# Minibinder variants against phosphinothricin acetyltransferase

The target was a bacterial phosphinothricin acetyltransferase.

Target sequence: MPHSTPESITIAPLEDRYAAAVLDIYQHGIDTGHATFQADAGSWQEWDDSHLAAPRLGAFAGEELAGWAALSATSSRCVYAGVAEISIYVGTDHAGQGVGLMLLEALVAASEEAGIWTLTAGILTENTASIALHEKAGFRIVGTRERLGKMSFGPMAGQWRDVIEMERRSTSERFN

Starting minibinder sequence: MEEEIERQLAAIAAEYGVSEEDQEKLRTAAQGLAALFRQMGSAEAANPEILRRFMERQYEFLQQ

Modelled complex:
């Protein structure tokens, strides 16, 4: 539920001064037990090292970070330089208000501007909200990777979990 | 960048009959995207195809 009267959400570059808020939102997503195999958000240095320098987006309700999105490289081979994986997290207090779609649509546009022609997402099958979100943004299900990892925490600790692989191929003339 | 936003917005408004209120929402979203492009080092003139499609997607979302 929102903390305050709804304000317009703005999308803007994610600046380093929001590092603590980024990690806090990330940890709350991890704590659901359905967002990632990763058990903790870790340090800012680890986050910074694992994501491309740009684009990095924040969704803001005033000065409050409501969500973030960033990209990771999928391969060191230059033939795949235009392929990236999405990370997107919305703060618990801002869930269900369209913030995720705002972030994802902006990330798609920013990624195309940055020369990315394919976005990928690996989504735990129980995270049906994320699957639906990505479908709204034009992603298609490529397939399911069966029992890809054994969960170490949360409500499904000790269970092998399926991952749905989704992708969006850019329709921009730049890449076609 | 501001000039390109207004050009694309005018075209979308003419094509889809977008209300003044919705035009303002699209403008705000596009301005946020332009800020991202500037941070990434893009030239003042944003790619008009990317900008147009982004605004059309935002309009589709407003219609839901």
């Amino acid at each position: 539920m929102p903390h305050s009267t709804p304000e317009s959400i703005t999308i803007a570059p994610l600046e380093d001064r929001y590092a603590a808020a980024v990690l806090d939102i990330y940890q709350h997503g991890i704590d659901t037990g359905h967002a990632t195999f990763q058990a903790d958000a870790g340090s800012w240095q680890e986050w910074d090292d694992s994501h491309l320098a740009a684009p990095r987006l924040g969704a803001f309700a005033g000065e409050e970070l409501a969500g973030w999105a960033a990209l990771s490289a999928t391969s060191s081979r230059c033939v795949y330089a235009g392929v990236a994986e999405i990370s997107i997290y919305v703060g618990t207090d801002h869930a269900g208000q369209g913030v995720g779609l705002m972030l994802l649509e902006a990330l798609v546009a920013a990624s195309e501007e940055a020369g990315i022609w394919t976005l990928t997402a690996g989504i735990l099958t129980e995270n049906t909200a994320s699957i639906a979100l990505h479908e709204k943004a034009g992603f298609r299900i490529v397939g399911t990777r069966e029992r890809l990892g054994k969960m170490s925490f949360g409500p499904m600790a000790g269970q092998w979990r399926d991952v749905i692989e989704m992708e969006r191929r850019s329709t921009s003339e730049r890449f076609n | 960048m501001e000039e390109e936003i207004e050009r694309q917005l005018a075209a979308i408004a003419a094509e889809y009959g977008v209300s003044e209120e919705d035009q303002e929402k699209l403008r705000t979203a596009a301005q946020g995207l332009a800020a991202l492009f500037r941070q990434m080092g893009s030239a003042e003139a944003a790619n008009p195809e990317i900008l147009r499609r982004f605004m059309e997607r935002q309009y589709e979302f407003l219609q839901q």

All structures and binding outcomes described here were predicted by computer, and none was measured experimentally.

## 1. F61H

The first candidate carried F61H, near the end of the binder's third helix, and was predicted to bind better than the starting design. Phe61 had rested against the target's Leu101. Histidine kept that contact and also lay against Glu105, one turn along the same target helix, forming a hydrogen bond with it. A ring that can both pack and donate a hydrogen bond probably suited this spot, where a hydrophobic side chain sits beside a carboxylate. The candidate became the current lead.

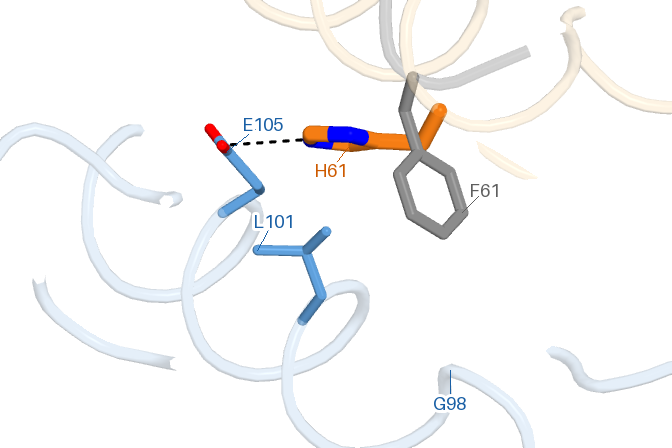
F61H beside target Gly98, Leu101 and Glu105, with the old side chain in gray, the new one in orange and target residues in blue. The close-ups each come from a single predicted structure, whose polar contacts are dashed; the text counts only contacts that most of the models share.

## 2. F54V

With F54V, in the middle of helix 3, predicted affinity fell sharply. Phe54 had covered the target's Glu105, Ala106 and Ala109, whereas the valine variant could not be placed on the target with confidence. Alanines leave a shallow surface on a helix, and a short, branched valine presumably could not reach across it as the phenyl ring had. The current lead kept Phe54.

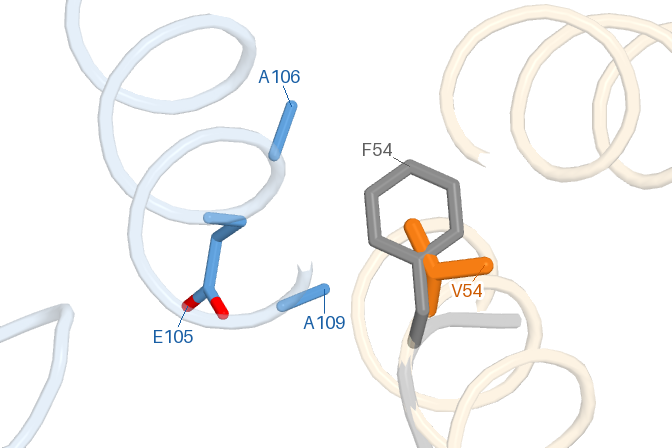
F54V overlaid on the earlier design's pose, with target Glu105, Ala106 and Ala109.

## 3. F54L

Leucine at the same position, F54L, was expected to give a weaker binder than the current lead. Leu54 found no stable partner on the target, and the binder shifted. Its Arg57 now touched target Leu101, and its His61 reached target Ile9 and Met102. Meanwhile, binder Leu33, Gln39 and Glu49 lost their respective contacts with target Ala109, Pro13 and Ser172. Hydrophobic character alone appeared insufficient at position 54, where the size and flat face of the ring may have held the binder in register. The mutation was dropped.

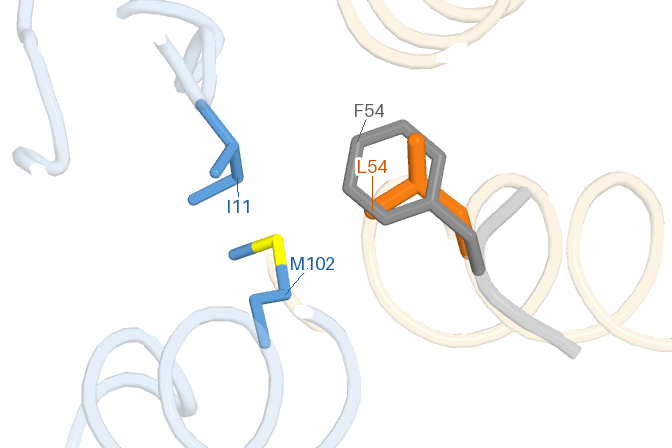
F54L near target Ile11 and Met102, with the old binder superimposed on the new pose.

## 4. S42Q

S42Q, in the loop joining helices 2 and 3, left predicted affinity essentially unchanged. Ser42 had both touched the target's Glu113 and hydrogen-bonded to it, while glutamine kept only the packing. That hydrogen bond seemed to be worth little, as is often the case where water can stand in for a lost partner. Serine stayed in the current lead.

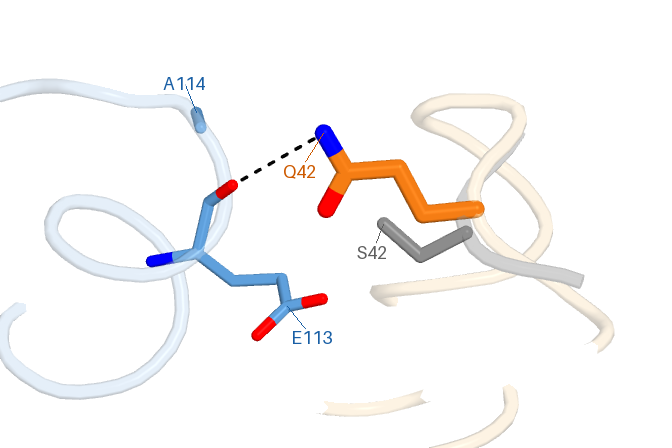
S42Q with target Glu113 and Ala114.

## 5. Q58M

Computed binding went up with Q58M, on helix 3 between the binder's Phe54 and His61. Gln58 had only grazed the target's Glu105, but methionine settled against both Met102 and Glu105. The two binder side chains are similar in length, so the gain plausibly came from exchanging a polar amide for a flexible, nonpolar thioether, a good match for another methionine and for the aliphatic stem of a glutamate. This candidate took over as the current lead.

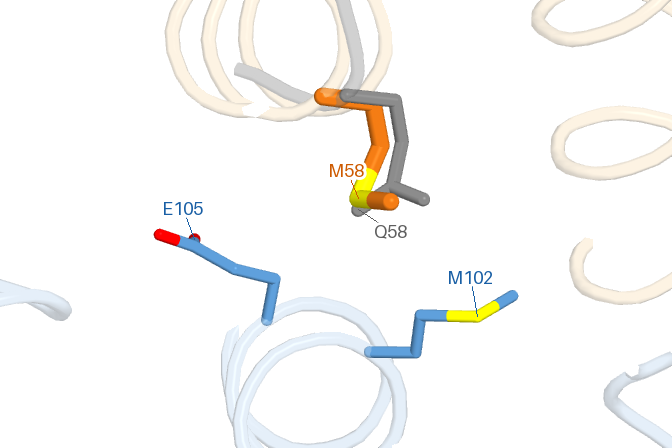
Q58M alongside target Met102 and Glu105.

## 6. L36V, Q39V and E49K

The next candidate combined L36V and Q39V on helix 2 with E49K on helix 3, and its predicted affinity increased. Leu36 had contacted the target's Pro13, Pro55, Leu57 and Ala110, while the smaller Val36 sat on the strand residues Ala12, Pro13 and Leu57. Val39 lay against target Pro13, as glutamine had, but offered the proline ring a wholly nonpolar side chain. Nearby, binder Met40 lost touch with target Pro55.

At position 49, glutamate had been only in passing contact with the target's Ser172 and Glu173. Lysine reversed the charge and formed a salt bridge with Glu173. A closer fit on the strands, better charge matching or both could have explained the gain, and no single mutation could be credited. All three were carried forward in the current lead.

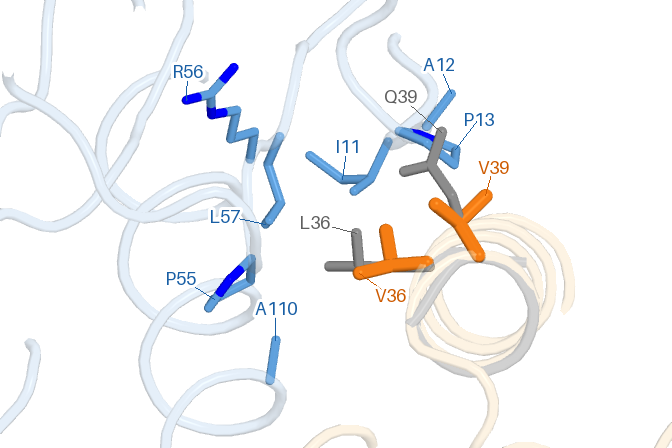
L36V and Q39V among target Ile11, Ala12, Pro13, Pro55, Arg56, Leu57 and Ala110.

## 7. M58R

The M58R candidate was predicted to bind worse. Arg58 formed a salt bridge with the target's Glu105, but the packing of methionine against Met102 and Glu105 was gone. The binder's neighboring Arg57 also lost its own packing and salt bridge with Glu105. In effect, the new arginine seemed to have taken over an existing charge pair at the cost of a nonpolar contact. Met58 was retained.

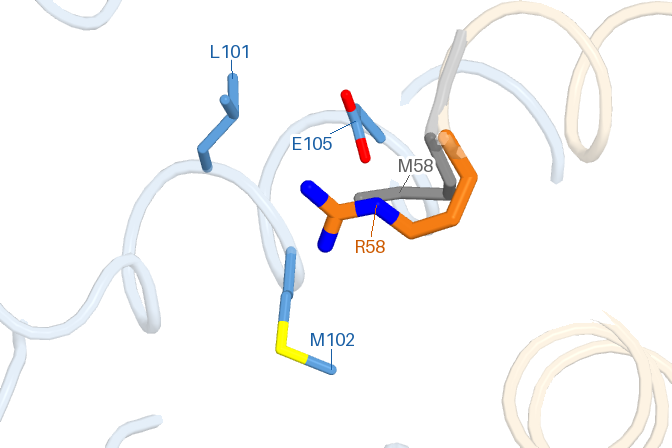
M58R with target Leu101, Met102 and Glu105.

## 8. M40L, I50F and H61R

When M40L on helix 2 was combined with I50F and H61R on helix 3, computed binding went down steeply. In the current lead, Met40 lay against target Ala110, Glu113 and Ala114, and Ile50 against target Ala109, Glu112 and Glu113. His61 engaged Leu101 and Glu105 toward the other end of that target helix. The variant had no reliably modelled pose, so its contacts could not be read. Branching at 40, added bulk at 50 and a long charged side chain at 61 could each have disturbed the fit, and none was kept.

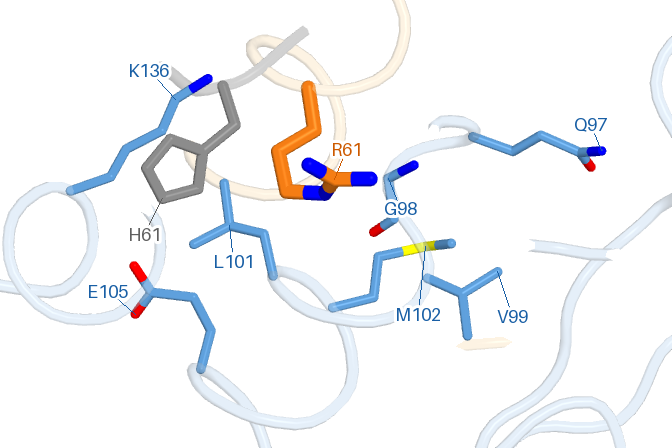
The H61R mutation of this candidate, with target residues including Gly98, Leu101, Met102, Glu105 and Lys136.

## 9. S42Q, M58Q and H61F

A candidate with S42Q, M58Q and H61F was expected to be a much weaker binder than the current lead. Gln42 still touched target Glu113, without the hydrogen bond. Gln58 merely brushed target Met102 and Glu105, and Phe61 packed against target Leu101 and Glu105 but could not hydrogen-bond to the carboxylate. Since S42Q alone had been neutral, and the other two mutations undid earlier gains, the loss most likely arose on helix 3. The current lead stood.

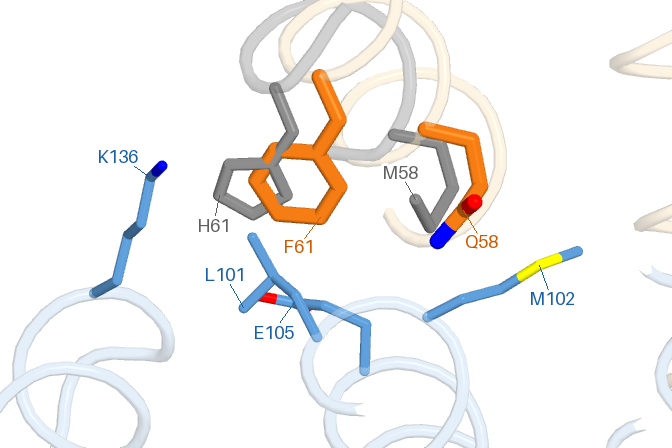
H61F and M58Q near target Leu101, Met102, Glu105 and Lys136.

## 10. G32A

G32A added just a methyl group to helix 2, yet predicted affinity decreased greatly. Gly32 had skimmed the target strand at Ile11 and Ala12. Alanine made contact with Ile11, while the binder's Ala35, a turn further on, came away from target Pro13. Alanine usually stabilizes a helix relative to glycine, so the likelier problem was steric: the methyl may have propped the helix away from the strand. Glycine was kept.

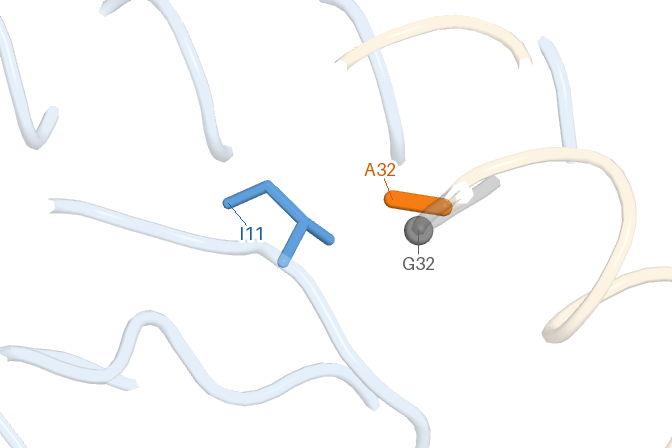
G32A next to target Ile11.

## 11. K49H

With K49H, early in helix 3, computed binding stayed about level. The salt bridge from Lys49 to target Glu173 disappeared, and histidine made no lasting contact in its place. This suggested that the bridge itself contributed little. If position 49 had helped in candidate 6, it may have done so by removing a negative charge near Glu173. The current lead continued with lysine.

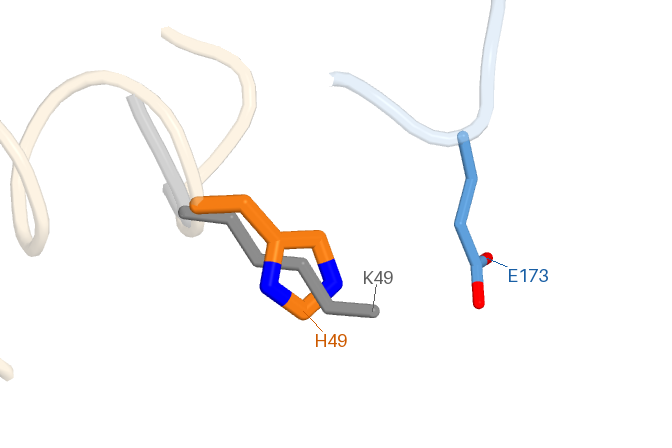
K49H and target Glu173.

## 12. H61R

Taken alone, H61R was predicted to bind worse than the current lead. Arginine gave up histidine's contacts with target Leu101 and Glu105, instead touching Met102 and hydrogen-bonding to the backbone of Gly98. Binder Arg53 gained a salt bridge with target Glu105, but binder Phe54 left target Ala109, and the backbone hydrogen bond from binder Asn47 to target Glu113 was lost. The longer side chain apparently found new partners at the expense of the seating of helix 3, and it was not adopted. The decline was smaller than in candidate 8, suggesting that M40L, I50F or both had added to the damage there.

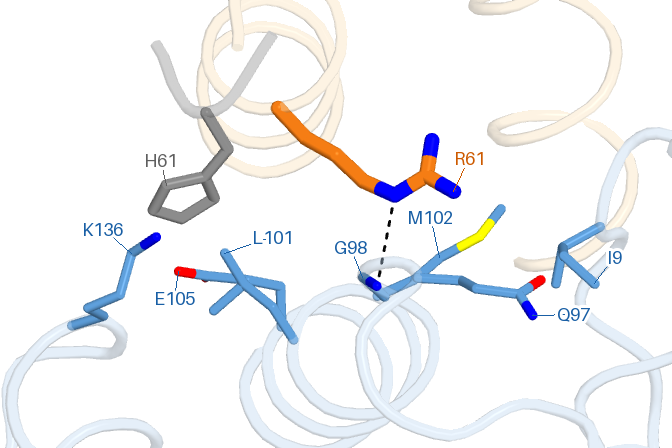
H61R among target Ile9, Gln97, Gly98, Leu101, Met102, Glu105 and Lys136.

## 13. F37H, S42Q and R53W

F37H on helix 2, S42Q in the loop and R53W on helix 3 together made predicted affinity fall a long way. Phe37 had packed against target Ala110 and Glu113, Ser42 had hydrogen-bonded to that glutamate, and Arg53 had sat near the like-charged target Arg168. No trustworthy pose emerged for the variant. Any relief of charge repulsion was evidently outweighed, perhaps by a more polar ring at 37 or a bulky indole at 53. S42Q was the least likely cause, given its earlier neutrality, but the other two could not be separated. All three were discarded.

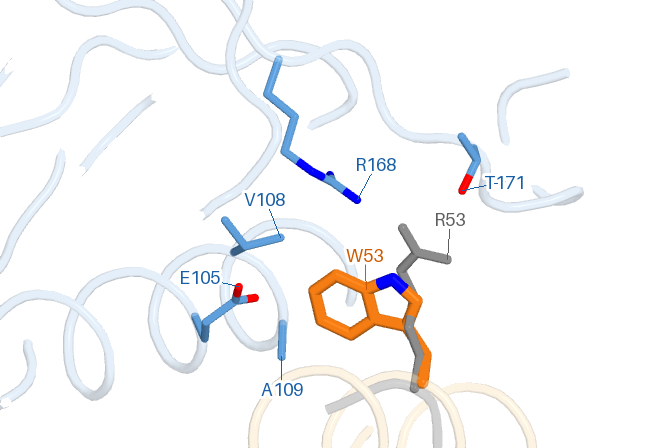
R53W laid onto the earlier design's pose, with target Glu105, Val108, Ala109, Arg168 and Thr171.

## 14. A46Y

The loop mutation A46Y was predicted to bind about as well as the current lead. Ala46 had made only glancing contact with target Glu113, and the much larger tyrosine did no more. The position seemed to lie at the rim of the interface, with room for a ring but little for it to grip. Alanine remained.

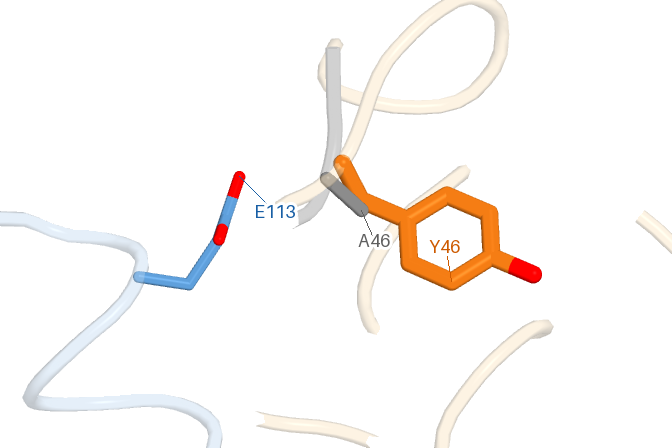
A46Y near target Glu113.

## 15. L33F

L33F, on helix 2, was expected to give a far weaker binder. Leu33 had rested on target Ala109. Phe33 lay on Ala106 instead and made a main-chain hydrogen bond with the backbone of target Ile11, as the whole binder moved. Binder Lys25 and Phe54 picked up target Ser8 and Ile11, respectively, and binder Glu44 came close to the like-charged target Glu113. The binder also lost Met40's contact with Ala114, Asn47's hydrogen bond to Glu113 and Lys49's salt bridge with Glu173. The ring was probably too large for the space leucine had filled, and the mutation was set aside.

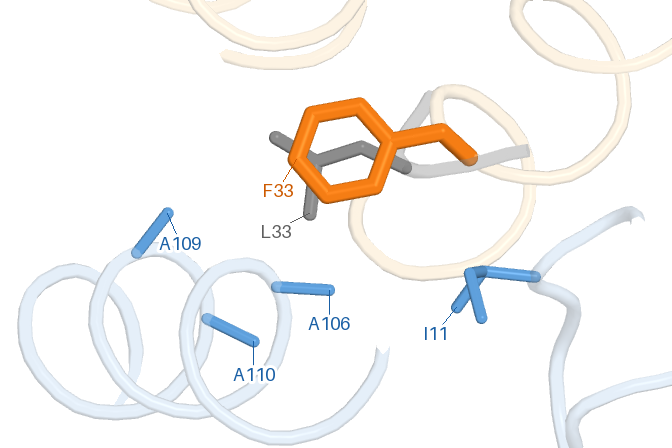
L33F with target Ile11, Ala106, Ala109 and Ala110.

## 16. G32L

With G32L, computed binding went down markedly. Glycine had allowed helix 2 to pass close to target Ile11 and Ala12, and with leucine there the binder could not be positioned with any certainty. Together with G32A, this pointed to a site with no room for a side chain. The current lead was unchanged.

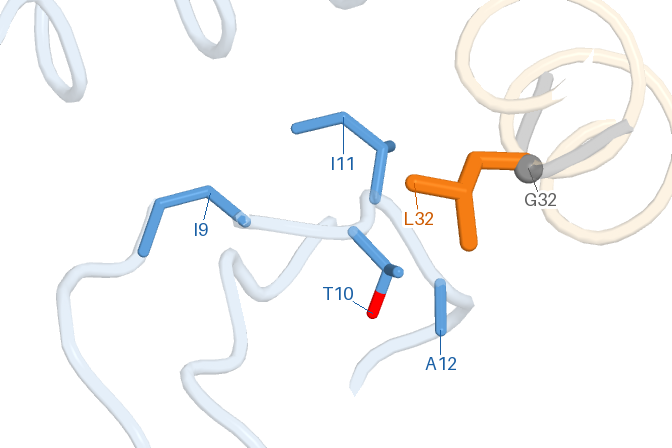
G32L superimposed on the earlier design's pose, with target Ile9, Thr10, Ile11 and Ala12.

## The final design and the target's preferences

The best design overall was candidate 6, which differed from the start by L36V, Q39V, E49K, Q58M and F61H. It was predicted to bind far better than the starting design, and its interface was modelled with confidence.

Final sequence: MEEEIERQLAAIAAEYGVSEEDQEKLRTAAQGLAAVFRVMGSAEAANPKILRRFMERMYEHLQQ

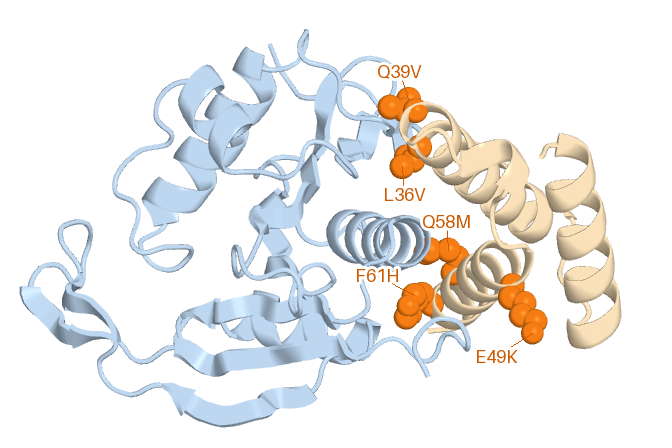
The whole final complex, with the target in pale blue, the binder in pale orange and the side chains that differ from the start as orange spheres.

The predictions favored a binder that covered the target helix from Leu101 to Ala114 with closely fitted, mostly nonpolar side chains. Over its alanine-rich middle, they preferred phenylalanine at binder position 54 to smaller aliphatic residues, and leucine at 33 to phenylalanine. Binder Phe37, Met40 and Ile50 completed this patch, though none was varied alone. Around target Leu101, Met102 and Glu105, the favored arrangement was methionine at 58 and a hydrogen-bonding histidine at 61, with binder Arg57 supplying the salt bridge.

Against the target strands, the predictions favored glycine at binder position 32, and the best design covered target Pro13 with the compact Ala35, Val36 and Val39. Binder positions 42, 46 and 49 tolerated the single mutations tried, although a non-acidic residue at 49 may be preferable beside target Glu173. The changes to avoid, by these predictions, were added bulk at 32 or 33, a smaller side chain at 54, and arginine at 58 or 61, where new polar contacts came at the price of existing packing.